# Side-chain replacements in an antibody against HypC

The starting design is an antibody Fv modelled on HypC, a [NiFe] hydrogenase maturation protein from Desulfovibrionales.

Starting design: VH: QVQLVESGGGVVRPGRSLRLSCAASGFTLSDSDMNWVRQAPGKGLEWVAYIRGYSDSTYYRDSVKGRFTISRDDSKNTLYLQMNSLRTEDTAVYYCARETLLEVSETESFAIMSVWGLGTTVTVSS VL: DIVMTQSPLSLSVTPGEPASISCRSSQSLDLLALLSNVDWYLQKPGHSPQLLIYLVSNRASGVPDRFSGSGSGTEYTLKISRVEAEDVGVYYCMQALLNRATFGQGTKLEIK

Target: MCLAIPVQVVEFLEEGMVRVRVGESQTFLTASTMLLPVPSKIGDFLIVHAGFALHVLTEEEAMSSLSALREIADALNAKGTLDA

Predicted starting complex, target first:
């Protein structure tokens, strides 16, 4: 299942590559922008699949996806607290 | 050479404020995720606060939220921890720590707390 | 928050013998393993913490291969195949899921 986790552009690299942060995590990936229909900029949120950026998310789309991930995180933290 | 030097610790009474500084050299502070981690006398490590690189998003442990503020000044390449309404349980050595990108493959990296300062001591007592 | 529970809290080891330290999380970390890591730190007496193992099993630069990490789900282990005198100190596991790091209580390792 691909509930696409948004990634955020943090750095442009050589040969059309970008470094992106996965969601709000400490995980970073490199991805190719060769399939991206429009140029991206630092801070943009993208959808990446199989190492390729496929499109730039709107602010609304990115915030919606991040909110969903935060709700999952809050549920996991609350469960841990209840189990403790 | 990458270095972090903390300062601003001291002895204060409960309810007072202190501001800790972490002077960074050998890298651009704003490009790195940065943390404050504390250690009470004879106790373990306890994460306090975190500020993301490439943005200014901040996160705090619950016990300090609303009292402590993490920030940075790019012109001075310095990280701060403003500590208000100090309590005796805030007594600790405070470390700043830089997360650096450590590679696990050609395409994956992780930001990991790999560079630590020497710490500055905060004592809150009546 | 996710609680990390270490055992044992102290170890006394004869030089050359193995040591094993375990760390259990209050909830599984596998579901979000891409979004989090389990790291191990050593704090030698009088020093700042230093990174030993990152992302469960990767040795940090300069860390001897007698150190290894493993685990999944809620159970994680640091092993030292042959303890040396320089290995004394307090070992901490840590997770940083969702920008909120938590450390284990620490395991003090001493030479017997």
């Amino acid at each position: 299942m691909c509930l696409a986790i948004p990634v955020q552009v943090v750095e442009f690299l050589e040969e059309g590559m970008v470094r992106v942060r996965v969601g709000e995590s400490q995980t970073f990936l490199t991805a190719s922008t060769m399939l991206l229909p429009v140029p991206s900029k630092i801070g943009d949120f993208l959808i990446v699949h199989a190492g390729f950026a496929l499109h730039v998310l709107t602010e609304e789309e990115a915030m919606s996806s991040l909110s969903a991930l935060r709700e999952i995180a809050d549920a996991l933290n609350a469960k841990g607290t209840l189990d403790a | 050479q990458v270095q972090l030097v903390e300062s601003g610790g001291g002895v204060v009474r409960p309810g007072r404020s202190l501001r800790l500084s972490c002077a960074a050299s050998g890298f651009t502070l704003s490009d790195s995720d940065m943390n404050w981690v504390r250690q009470a006398p004879g106790k373990g490590l306890e994460w306090v606060a975190y500020i993301r690189g490439y943005s200014d998003s901040t996160y705090y442990r619950d016990s300090v939220k609303g009292r402590f503020t993490i920030s940075r000044d790019d012109s001075k390449n310095t990280l701060y921890l403003q500590m208000n309404s100090l309590r005796t349980e805030d007594t600790a050595v405070y470390y700043c720590a830089r997360e650096t990108l450590l590679e696990v493959s050609e395409t994956e990296s992780f930001a990991i707390m790999s560079v630590w300062g020497l710490g500055t001591t905060v004592t809150v007592s009546s | 928050d996710i609680v990390m529970t270490q055992s044992p809290l102290s170890l006394s080891v004869t030089p050359g013998e193995p040591a094993s330290i375990s760390c259990r999380s209050s909830q599984s970390l596998d579901l979000l393993a891409l979004l989090s890591n389990v790291d191990w730190y050593l704090q030698k007496p009088g020093h700042s913490p230093q990174l030993l193992i990152y992302l469960v099993s990767n040795r940090a630069s300069g860390v001897p291969d007698r150190f290894s990490g493993s685990g999944s789900g809620t159970e994680y282990t640091l092993k030292i195949s042959r303890v040396e005198a320089e290995d004394v100190g307090v070992y901490y596991c840590m997770q940083a899921l969702l920008n909120r790091a938590t450390f284990g209580q620490g395991t003090k390792l001493e030479i017997k």

Numbering runs sequentially along each chain. Antibody residues are marked heavy or light, and all others belong to the target.

CDR-H3 lies along a target strand, with heavy Thr107, Ser109 and Ala111 making backbone hydrogen bonds to target Thr30, Phe28 and Gln26, respectively. Salt bridges join heavy Asp33 to target Arg21 and heavy Arg52 to target Glu24, while light-chain leucines rest against a target helix. All structures and binding outcomes here come from computation rather than measurement.

Each design is made from, and compared with, the best so far, called the template.

## Heavy Ala111→Ser

What does a hydroxyl do at this CDR-H3 position?

Heavy Ala111→Ser ranks about level with the template and is not kept. Serine preserves the backbone bond to Gln26 and the contact with Phe28, but stops packing against Gln26. It seems small enough to fit, though its hydroxyl finds no target partner.

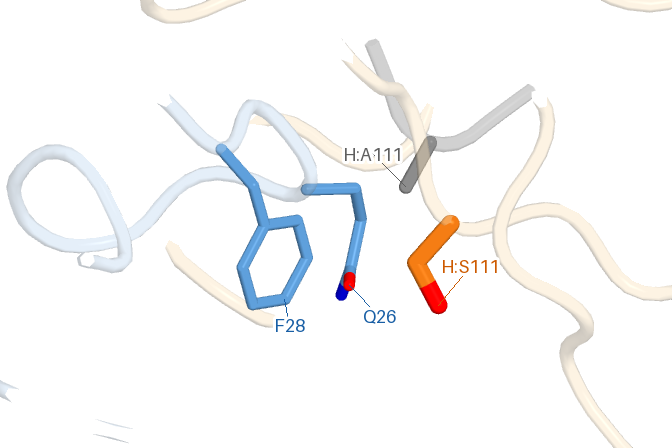
Heavy Ala111→Ser beside Gln26 and Phe28, with the old side chain gray, the new one orange and target residues blue. These views use one predicted model apiece and draw its polar contacts as dashes; some don't hold up in repeat predictions, and the text doesn't count them.

## Heavy Ser109→Tyr

How does an aromatic ring fare midway along the paired strand?

With heavy Ser109→Tyr, predicted affinity is lower. Serine bonds to the backbone of Phe28, whereas the tyrosine design cannot be placed reliably. Crowding by the ring is one possible cause.

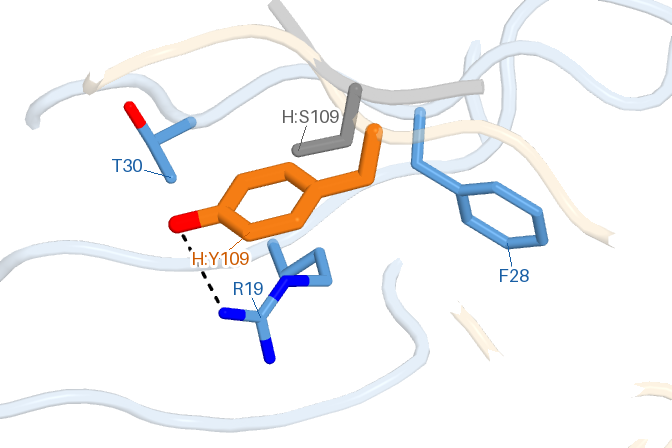
Heavy Ser109→Tyr with target Arg19, Phe28 and Thr30.

## Heavy Thr107→Ile + light Leu98→Val

What happens when both CDR3 loops change?

Heavy Thr107→Ile + light Leu98→Val ranks far lower. In the template, the threonine pairs with the Thr30 backbone and the leucine lies against Ala73. No dependable pose emerges afterward, so the loss could reflect the missing hydroxyl, the shorter reach toward the helix, or both.

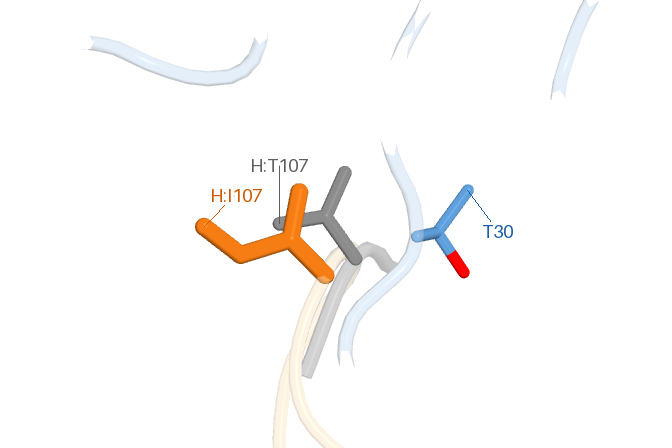
Heavy Thr107→Ile beside target Thr30.

## Heavy Ala111→Phe

What comes of placing a ring next to target Phe28?

Heavy Ala111→Phe is far inferior by the score. Alanine tucks against Gln26 and Phe28, while the new design's placement is uncertain. Since serine is tolerated, the likely problem is bulk that prevents the backbones from meeting.

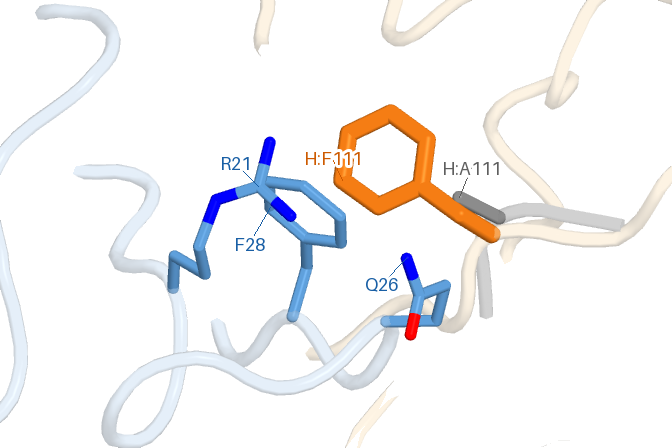
Heavy Ala111→Phe laid onto the template's pose, near Arg21, Gln26 and Phe28.

## Heavy Glu108→Met + light Leu34→Glu

What if CDR-H3 loses a negative charge and CDR-L1 gains one?

Heavy Glu108→Met + light Leu34→Glu leaves predicted affinity about the same, and the starting design remains the template. Methionine keeps the contact with Leu29 and adds Thr27. The new light-chain glutamate lacks leucine's backbone hydrogen bond to Thr27 and only grazes Val22 and Ser25. A gain and a loss may be cancelling.

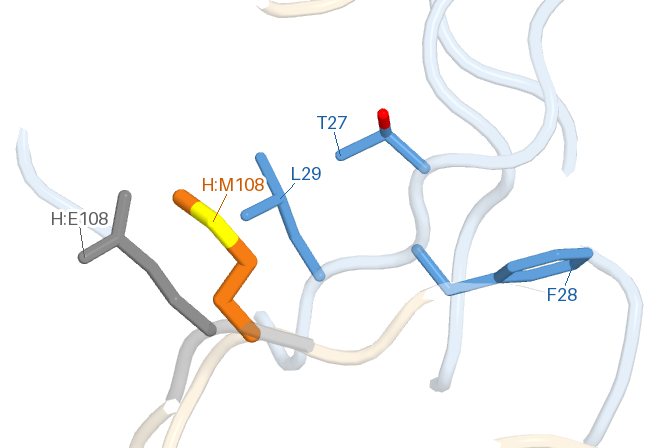
Heavy Glu108→Met with target Thr27, Phe28 and Leu29.

## Heavy Phe110→Gln

How does an amide compare with a ring at this CDR-H3 position?

Heavy Phe110→Gln ranks far higher and becomes the template. Phenylalanine simply rests on Thr27, whereas glutamine hydrogen-bonds to it and packs against both Thr27 and Gln26. This polar stretch of the target appears to suit a side chain that can bond as well as cover.

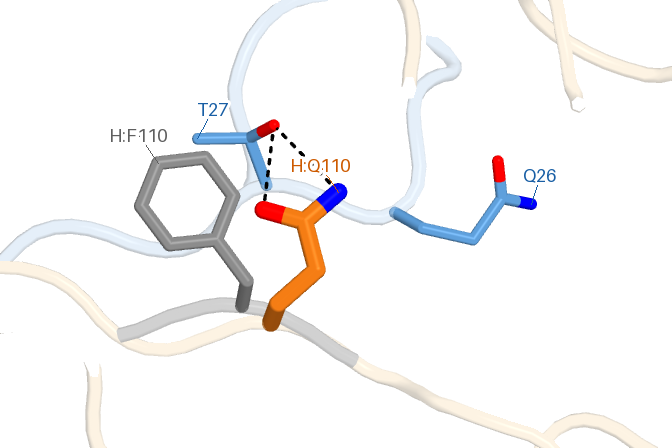
Heavy Phe110→Gln beside target Gln26 and Thr27.

## Heavy Arg52→Gln + light Ala96→Thr

What follows from removing a CDR-H2 charge while enlarging a CDR-L3 residue?

Heavy Arg52→Gln + light Ala96→Thr is superior by the score, and both replacements join the template. Arginine forms a salt bridge with Glu24 but also lies against the positive Arg21. Glutamine stays against Arg21 and bonds to the Glu24 backbone, plausibly relieving repulsion.

Light position 96 only brushes Gln26 before and after, while light Asp1 gains backbone bonds to target Asn77 and Thr81. Neither replacement is tested alone, so the credit belongs to the pair.

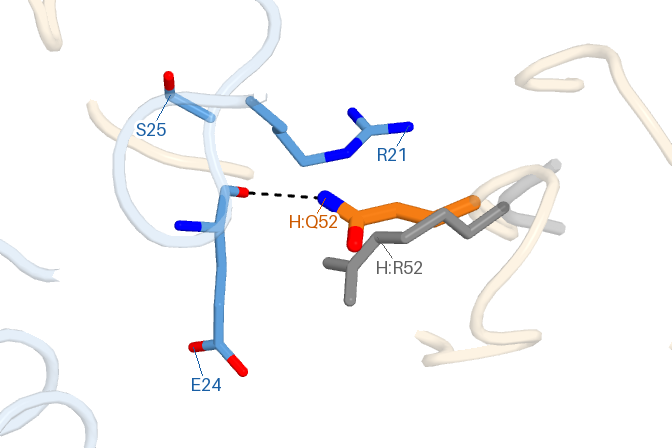
Heavy Arg52→Gln with target Arg21, Glu24 and Ser25.

## Light Val56→Ile + light Ala101→Ser

Do small changes off the contact surface matter?

Light Val56→Ile + light Ala101→Ser ranks about the same and is not carried forward. These positions, in CDR-L2 and CDR-L3, make no lasting target contact in either design. Hydrogen bonds elsewhere come and go without evident net benefit.

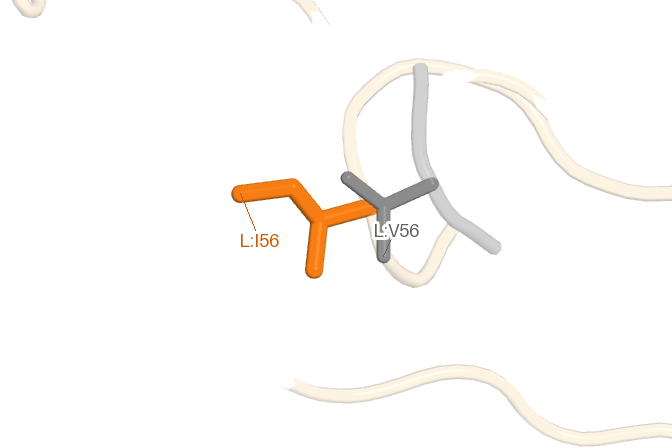
Light Val56→Ile, with no target residue near enough to draw.

## Light Val38→Leu

What does an extra carbon do in CDR-L1?

Predicted affinity is lower for light Val38→Leu. Neither side chain steadily touches the target, yet the pose shifts. Heavy Gln52 and Tyr59 lose their hydrogen bonds to target Glu24, which instead bonds to the light-chain backbone. The larger residue may act indirectly, by altering packing within the antibody.

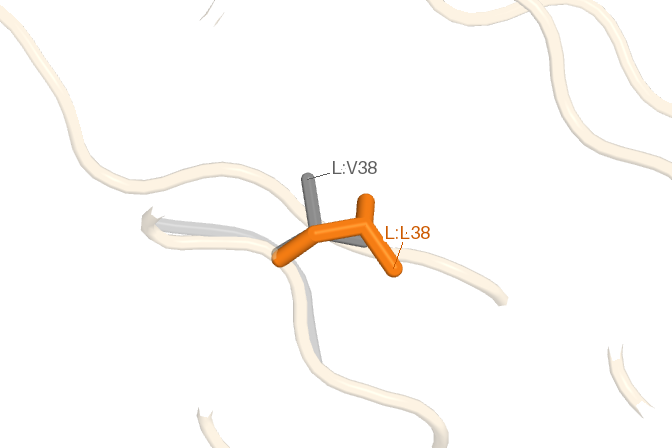
Light Val38→Leu, with the old binder laid onto the new pose and no target residue close enough to show.

## Heavy Glu108→Gln + light Asn99→Gly

What if CDR-H3 gives up a charge and CDR-L3 a side chain?

Heavy Glu108→Gln + light Asn99→Gly is comparable by the score, so the template stands. Glutamine lies across Thr27 and Leu29 as glutamate does, and glycine, like asparagine, has only glancing contact with Glu24 and Gln26. Heavy Tyr50 and Tyr59 lose hydrogen bonds to the target at no apparent cost.

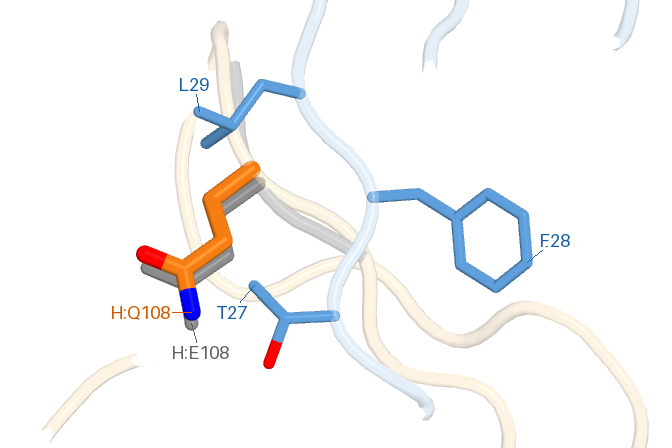
Heavy Glu108→Gln with target Thr27, Phe28 and Leu29.

## Heavy Glu108→Gln

What does that glutamine do alone?

Heavy Glu108→Gln again ranks about level and is not adopted. Contact with Thr27 and Leu29 persists, suggesting that the side chain's length matters more here than its charge.

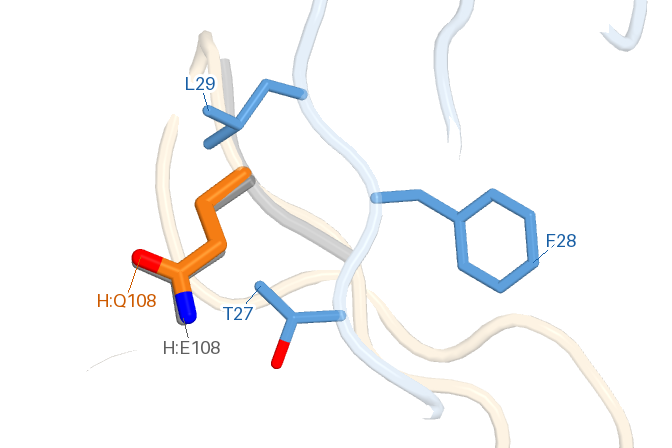
Heavy Glu108→Gln beside target Thr27, Phe28 and Leu29.

## Heavy Gln110→Tyr + heavy Ala111→Val

How do larger neighbors fare in CDR-H3?

Heavy Gln110→Tyr + heavy Ala111→Val ranks lower. Tyrosine touches Thr27 but lacks glutamine's hydrogen bond, while valine retains alanine's contacts with Gln26 and Phe28. Heavy Gln52 and light Asp1 also lose bonds to the target backbone. Both the missing amide and the added bulk could contribute.

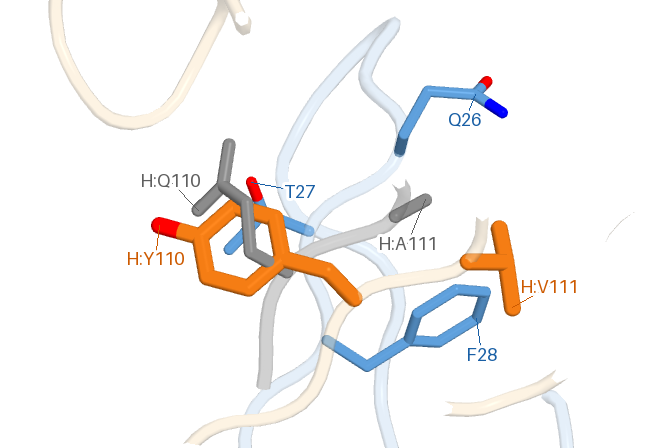
Heavy Gln110→Tyr + heavy Ala111→Val with target Gln26, Thr27 and Phe28.

## Heavy Tyr59→Glu + heavy Glu108→Thr

What happens when a negative charge moves from CDR-H3 to CDR-H2?

Heavy Tyr59→Glu + heavy Glu108→Thr is inferior by the score. The new glutamate trades tyrosine's hydrogen bond to Glu24 for a salt bridge with Arg70. The shorter threonine reaches Leu29 but not Thr27, and heavy Tyr50 and Gln52 lose hydrogen bonds. The bridge apparently fails to offset these losses, perhaps partly because it brings an acid near target Glu24.

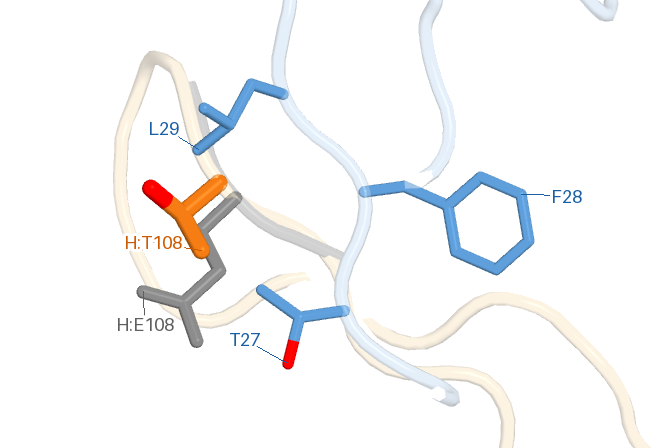
Heavy Glu108→Thr with target Thr27, Phe28 and Leu29.

## Heavy Asp33→Trp

How does a large aromatic compare with an acid in CDR-H1?

Heavy Asp33→Trp has lower predicted affinity. Tryptophan leans on Phe28 but gives up aspartate's salt bridge with Arg21. Although heavy Gln52 now hydrogen-bonds to that arginine, the charge pair seems to be worth more.

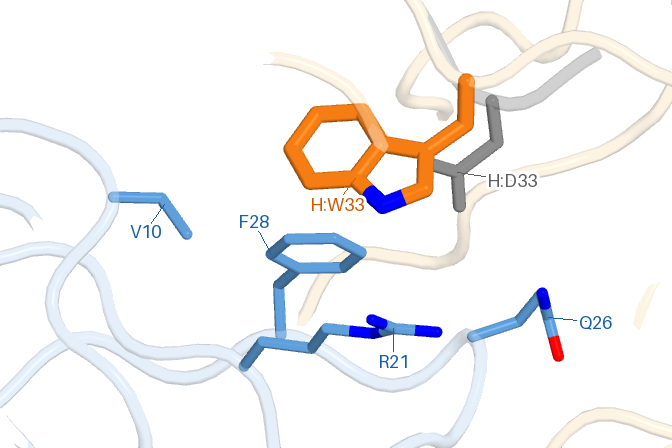
Heavy Asp33→Trp among target Val10, Arg21, Gln26 and Phe28.

## Heavy Gln110→Tyr + heavy Ala111→Leu

What if leucine accompanies the CDR-H3 tyrosine?

Heavy Gln110→Tyr + heavy Ala111→Leu ranks lower than the template. Tyrosine lies against Gln26, losing both the packing and the hydrogen bond at Thr27. Leucine keeps alanine's backbone bond and packing partners. The lost Thr27 bond is a plausible cause, but leucine's share cannot be separated.

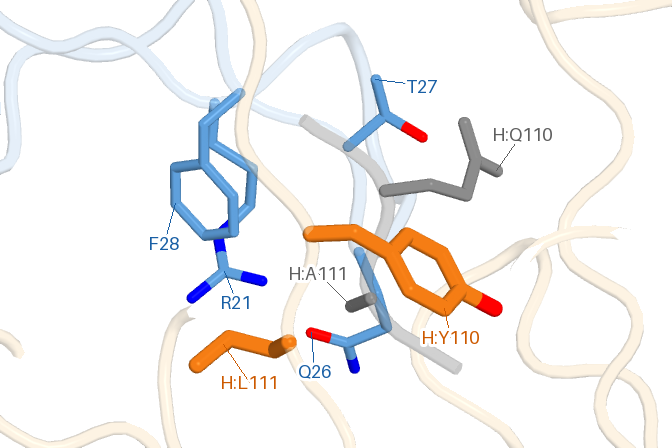
Heavy Gln110→Tyr + heavy Ala111→Leu with target Arg21, Gln26, Thr27 and Phe28.

## What HypC wants from a binder

The best design carries heavy Phe110→Gln + heavy Arg52→Gln + light Ala96→Thr. It ranks far higher than the start, and its interface is predicted with moderate confidence.

Final design: VH: QVQLVESGGGVVRPGRSLRLSCAASGFTLSDSDMNWVRQAPGKGLEWVAYIQGYSDSTYYRDSVKGRFTISRDDSKNTLYLQMNSLRTEDTAVYYCARETLLEVSETESQAIMSVWGLGTTVTVSS VL: DIVMTQSPLSLSVTPGEPASISCRSSQSLDLLALLSNVDWYLQKPGHSPQLLIYLVSNRASGVPDRFSGSGSGTEYTLKISRVEAEDVGVYYCMQTLLNRATFGQGTKLEIK

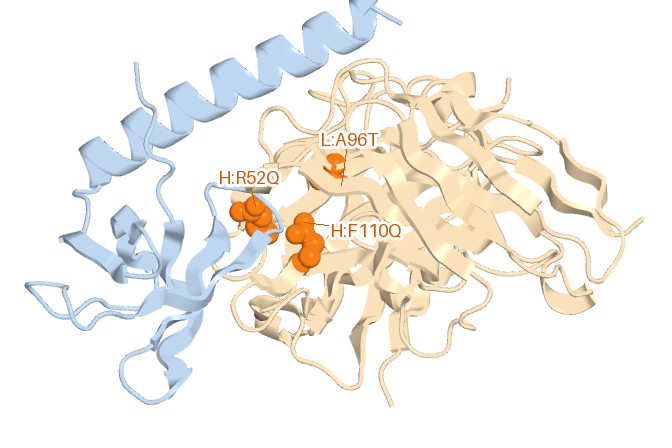
The final complex, with the target pale blue, the binder pale orange and the changed side chains as orange spheres.

The predictions favor a CDR-H3 whose backbone pairs with the target strand from Gln26 to Thr30. Along it, they prefer serine to tyrosine at heavy 109, a hydrogen-bonding glutamine at heavy 110 and a small residue at heavy 111. Heavy Thr107 stays, and heavy 108 appears to accept long side chains with or without charge.

Around target Arg21 and Glu24, the favored arrangement is an acid at heavy 33, tyrosine at heavy 59 and neutral glutamine at heavy 52, the last tested only alongside light Thr96. Light-chain leucines 31, 32, 35, 97 and 98 supply a hydrophobic surface for the target helix from Leu69 to Leu76.

The predictions argue against aromatic rings at heavy 109 through 111, against trading the salt bridge to target Arg21 for packing, and against enlarging light Val38 to leucine, even though that position makes no steady contact with the target.